Scientist: The target is a DUF2190 family protein: MNNYSQLGETVTLTAPYAVSSGEGALVGSLFGVATGNVASGAEGEFLTCGVVVLKKTSAQAWTQGAKVYWDNAARECTTTASTNALIGCALSAAANPSATGAVRLNGAVA

The starting binder is a nanobody, numbered sequentially along its chain: EVQLVESGGGVVQPGGSLRLSCVASRIDLKYSIVAWYRQTPGNQRDWLATIFNYDYTEYADSVKGRFTVSRDNAKNTVYLQMNSLRPEDTALYYCRDDFRGYWGQGTLVTVSS

The predicted pose of the binder on its target:
């Protein structure tokens, strides 16, 4: 196969702001989780699929399987669709209030 | 065999302070998201405070300004500093590794005059 490049679950992206390892970023329409610290405007490695534990809107309960979106202004996950990008679904329930949720990343542009 | 052990609970008067500790074995807390919860009889565990692996902290409205979460990586320990304690803060306090879902056994805090 002459056109295969890489697996694609972790990709190189230009960070739109400084991110620490484990923080999410939306680059254009592609959501990823930084695997290390990346300065604003620098290239870094981002995980685009798999299960990650991310910061969420605290005053919001999640049910297992709920659609999870990225609130780019607040830099956190939410179940509120609005104009937010769909990034996956909740792997498990999360209480209202709670700080984190487990997200199965869809690995897709939505 | 991962264990989280809370300590530092006790009886304290209203307005008092307590510092809780959460010590881990078999996992390194500096690479984890650690949260504090509390539970009163007949109720679910309530989230209180979280410290992320990148040292960002977040608090429930009920404790914001009174409780502070911090981490000492050399001791593999996360702390909850509780100030201006009130009778409604009486509960069993738990720490949790949010990455892996492990809970501690809990430490009792009683706030009474």

Where does it sit?

Colleague: On a patch formed by the target's strand residues E23, V53, K55 and T100 and loop residues S20, S21, S58 and P97 to A99. The nanobody uses all three CDRs plus framework W47. The structures are modeled, so every binding effect is a prediction.

Scientist: In the binder's CDR2, Y56 rests against target K55. Would swapping the starting design for the Y56V variant improve our hit?

Colleague: Yes, a predicted improvement, and it becomes the baseline. Valine only grazes K55, but binder E58 now packs against that lysine and forms a salt bridge with it. Removing the ring probably lets the two charges meet.

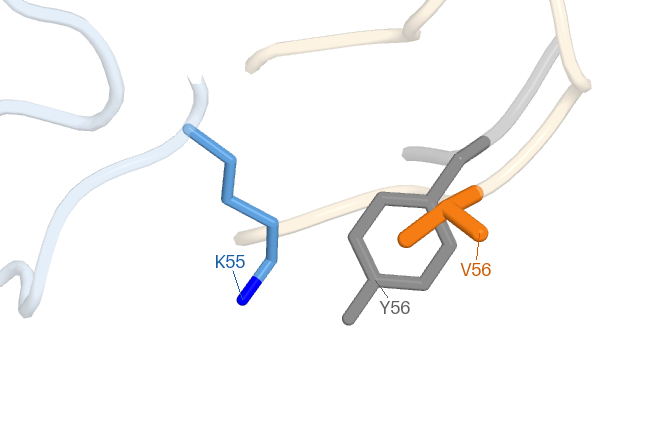
Y56V beside target K55, with the old side chain gray, the new one orange and target residues blue. Each close-up shows one of several predicted models, with close polar atoms joined by dashes; a bond that most other predictions lack is treated as absent in the text.

Scientist: Binder Y54, also in CDR2, lies against target S20 and E23. Would Y54F tighten or loosen the grip?

Colleague: Loosen it, in the model. Phenylalanine touches the same residues, so the contacts don't explain the loss. The hydroxyl may suit these polar neighbors.

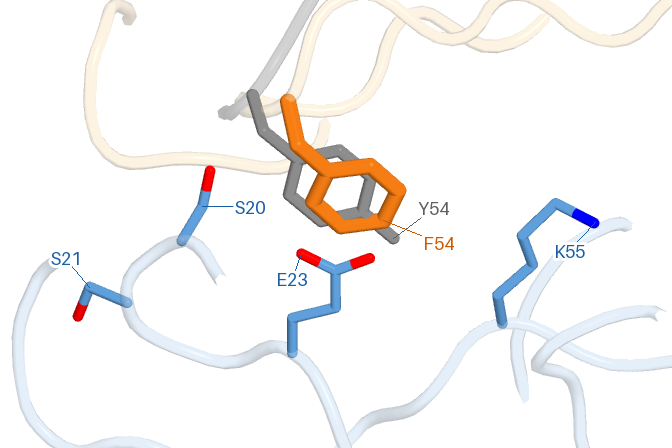
Y54F with target S20, S21, E23 and K55.

Scientist: In CDR1, binder I33 contacts target T100. Assuming the I33M variant were built, would it beat the baseline?

Colleague: Probably not; it's predicted to fall short. Methionine trades T100 for target V53. A long, flexible chain may fit here less snugly than branched isoleucine.

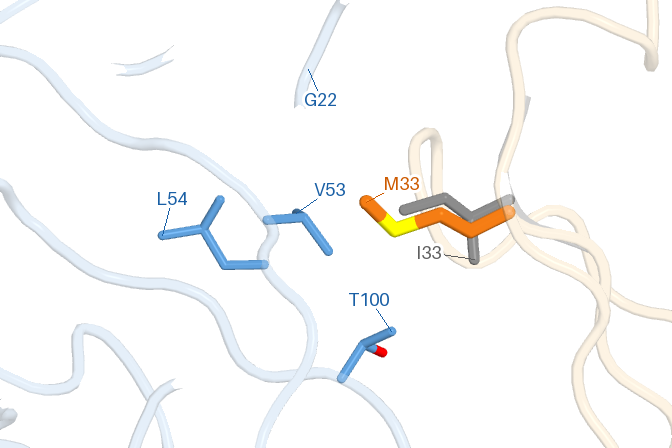
I33M with target G22, V53, L54 and T100.

Scientist: Binder E58 has that salt bridge to target K55. What does E58D do to the strength of the complex?

Colleague: Nothing notable is predicted, so E58 stays. The shorter aspartate loses the bridge and just brushes target K55, K56, S58 and A99. A negative charge near the lysines may be enough.

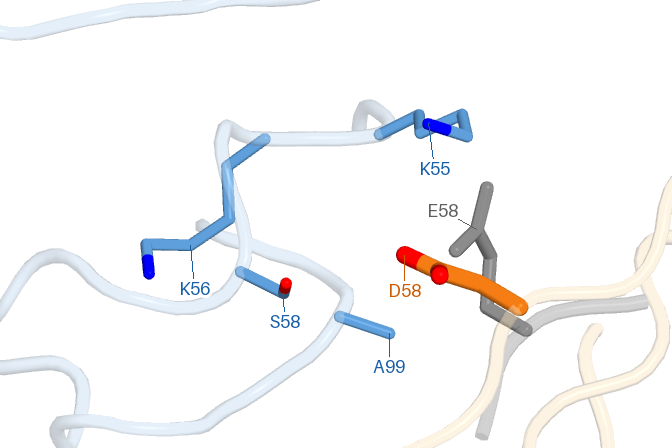
E58D with target K55, K56, S58 and A99.

Scientist: Binder F52, in CDR2, packs against target K55 and T100. Is binding impaired by F52D?

Colleague: Yes, the prediction is severely impaired binding, with no reliable pose. Aspartate might seem a partner for lysine, but the ring probably covers the nonpolar parts of K55 and T100, which a small charged group cannot do.

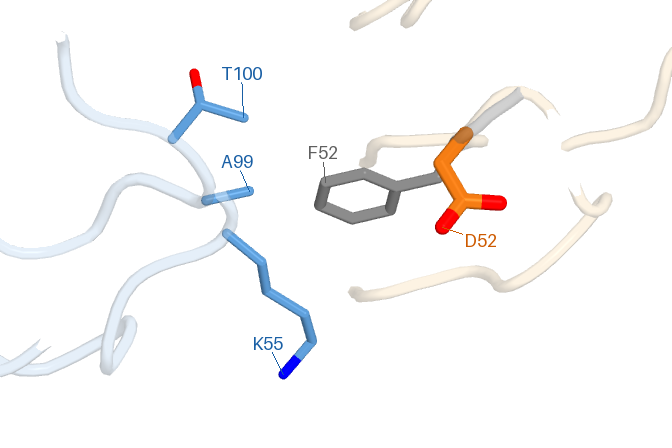
F52D overlaid on the baseline pose, with target K55, A99 and T100.

Scientist: Back to binder I33, against target T100. Would replacing the baseline with the I33H variant improve our hit?

Colleague: No, it's a predicted setback. Histidine touches target T100 and V53 and hydrogen bonds to the V53 backbone, while binder F52 picks up target A99. Those gains don't explain a loss; perhaps burying a polar ring costs more than they return.

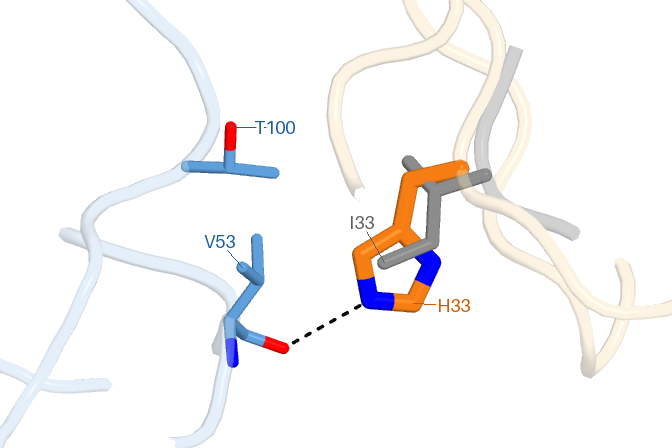
I33H with target V53 and T100.

Scientist: Would Y54D, replacing the binder's ring against target S20 and E23, tighten or loosen the grip?

Colleague: Loosen it greatly, by the prediction. The packing is lost and the aspartate sits close to E23, so like charges probably repel.

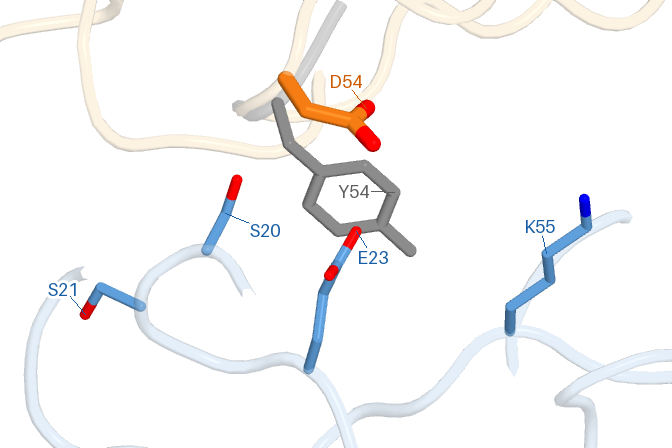
Y54D with target S20, S21, E23 and K55.

Scientist: Y54L puts leucine by the same target pair, S20 and E23. If built, would it beat the baseline?

Colleague: Probably not; it's expected to fall far short. The model can't place it with confidence. Hydrophobic bulk seems a poor substitute for a flat ring with a polar tip.

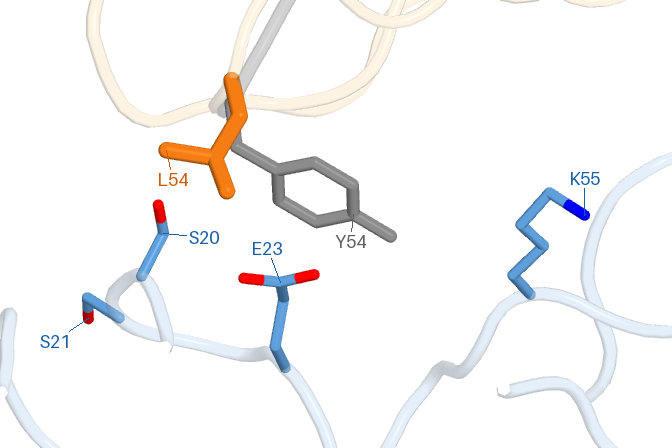
Y54L overlaid on the baseline pose, with target S20, S21, E23 and K55.

Scientist: What does E58Y, at the binder's salt bridge to target K55, do to the strength of the complex?

Colleague: Weakens it sharply in the model. Tyrosine still packs against K55, but the bridge is gone and the nanobody shifts. Since aspartate is tolerated without a bridge, lost charge or added bulk is the likelier cause.

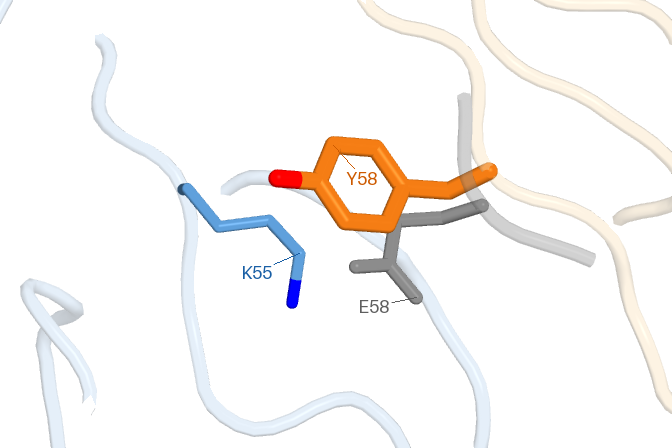
E58Y beside target K55.

Scientist: Is binding impaired by I33R, where the binder's isoleucine meets target T100?

Colleague: Yes, heavily, as computed, and no dependable pose emerges. Arginine is long and charged, probably a poor fit where compact isoleucine sits, with target K55 nearby.

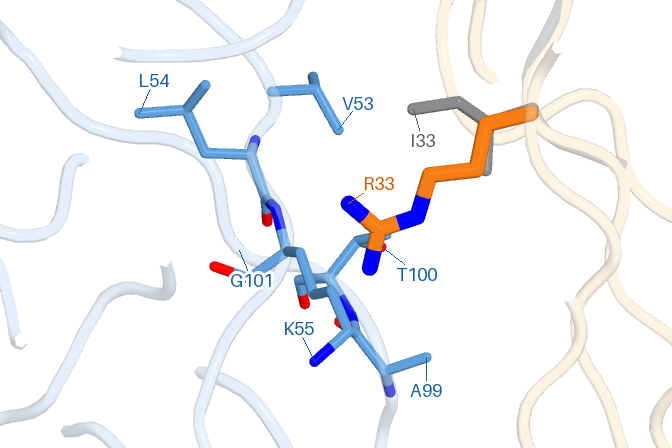
I33R overlaid on the baseline pose, with target V53, L54, K55, A99, T100 and G101.

Scientist: In CDR3, binder D98 hydrogen bonds to target T100. Would moving to the D98Y variant improve our hit?

Colleague: No, a large predicted setback, leaving the pose uncertain. Tyrosine removes the carboxylate that makes the bond, and its ring may crowd the target's strand.

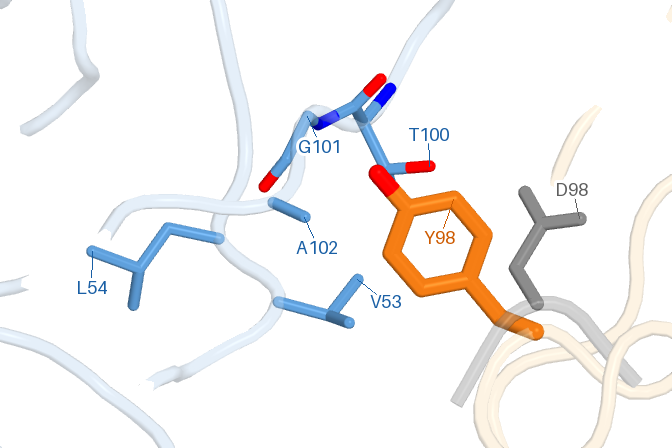
D98Y overlaid on the baseline pose, with target V53, L54, T100, G101 and A102.

Scientist: Would F52E, replacing the binder's ring on target K55 and T100, tighten or loosen the grip?

Colleague: It's predicted to loosen it drastically, with no convincing placement. Glutamate reaches farther than aspartate, but apparently that can't replace the ring's packing.

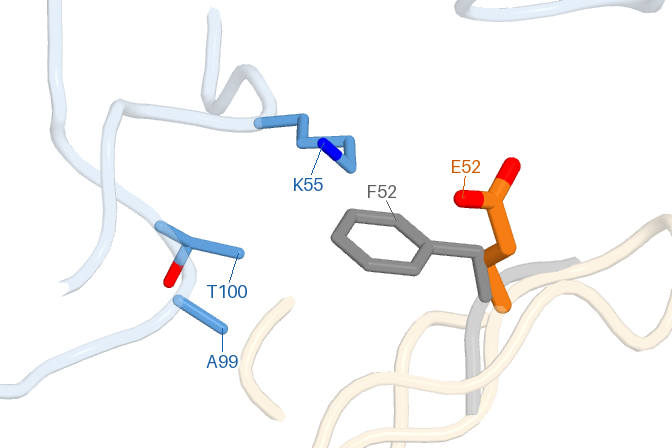
F52E overlaid on the baseline pose, with target K55, A99 and T100.

Scientist: D98F also changes the binder's hydrogen-bond partner for target T100. Assuming it were built, would it beat the baseline?

Colleague: Probably not; it's computed to fall well short, without a trustworthy pose. Both rings add bulk and remove the carboxylate, so I can't say which matters more.

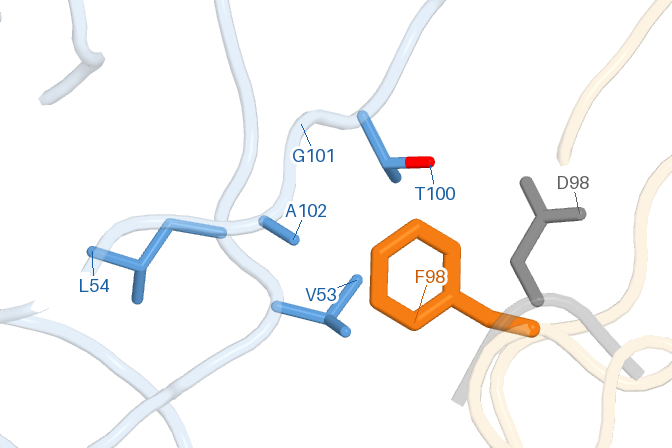
D98F overlaid on the baseline pose, with target V53, L54, T100, G101 and A102.

Scientist: What does F52K, at the binder's contact with target K55 and T100, do to the strength of the complex?

Colleague: Weakens it greatly in the prediction, and the pose is unresolved. Repulsion from K55 may contribute, but the acids fare badly too, which points to the missing ring.

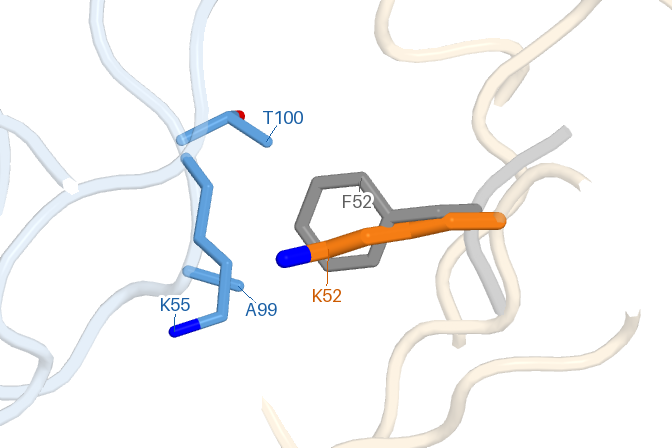
F52K overlaid on the baseline pose, with target K55, A99 and T100.

Scientist: F52L keeps the binder hydrophobic against target K55 and T100. Is binding impaired?

Colleague: Yes, predicted binding drops steeply, and the model settles on no clear pose. Being nonpolar seems insufficient; the broad, flat face of phenylalanine probably matters.

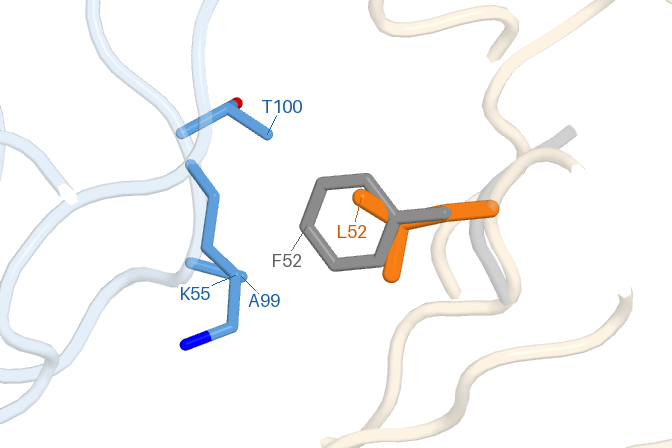
F52L overlaid on the baseline pose, with target K55, A99 and T100.

Scientist: Binder F99, in CDR3, leans on target V53. Would swapping the baseline for the F99V variant improve our hit?

Colleague: Yes, a predicted improvement, and it's carried forward. Valine hardly reaches V53, so its own contacts don't explain the gain. Binder I33 now packs against V53 as well as T100, so the smaller residue may let its neighbors settle closer.

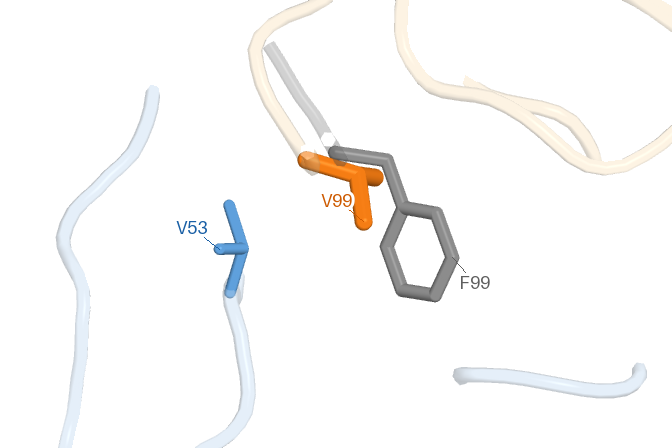
F99V beside target V53.

Scientist: Which design comes out best overall?

Colleague: The one combining Y56V and F99V: EVQLVESGGGVVQPGGSLRLSCVASRIDLKYSIVAWYRQTPGNQRDWLATIFNYDVTEYADSVKGRFTVSRDNAKNTVYLQMNSLRPEDTALYYCRDDVRGYWGQGTLVTVSS

It's predicted to bind far better than the start, though confidence in its modeled interface is only moderate.

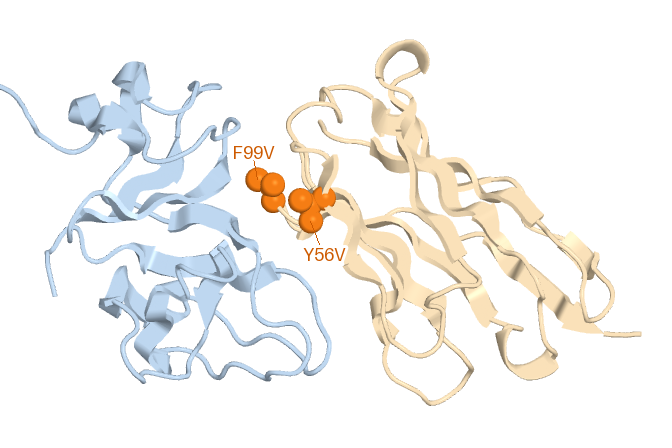
The final complex, with the target pale blue, the binder pale orange and the changed side chains, V56 and V99, as orange spheres.

Scientist: So what does this target want from a binder?

Colleague: The predictions favor phenylalanine at binder position 52, against target K55 and T100, and tyrosine at 54, against target S20 and E23. They favor isoleucine at 33, on target V53 and T100, and aspartate at 98, hydrogen bonded to T100. Position 58 suits an acid near target K55, although the final glutamate also lies near the like-charged target E76.

Binder W47 covers the target's S58 and P97 to A99, binder T50 touches target A99, and binder N53 hydrogen bonds to the backbone of target S21, but these three are untested.

At binder positions 56 and 99, the models prefer valine to the original rings. They argue against charges or leucine at 52, losing the tyrosine at 54, longer or polar side chains at 33, and aromatic bulk at 58 or 98.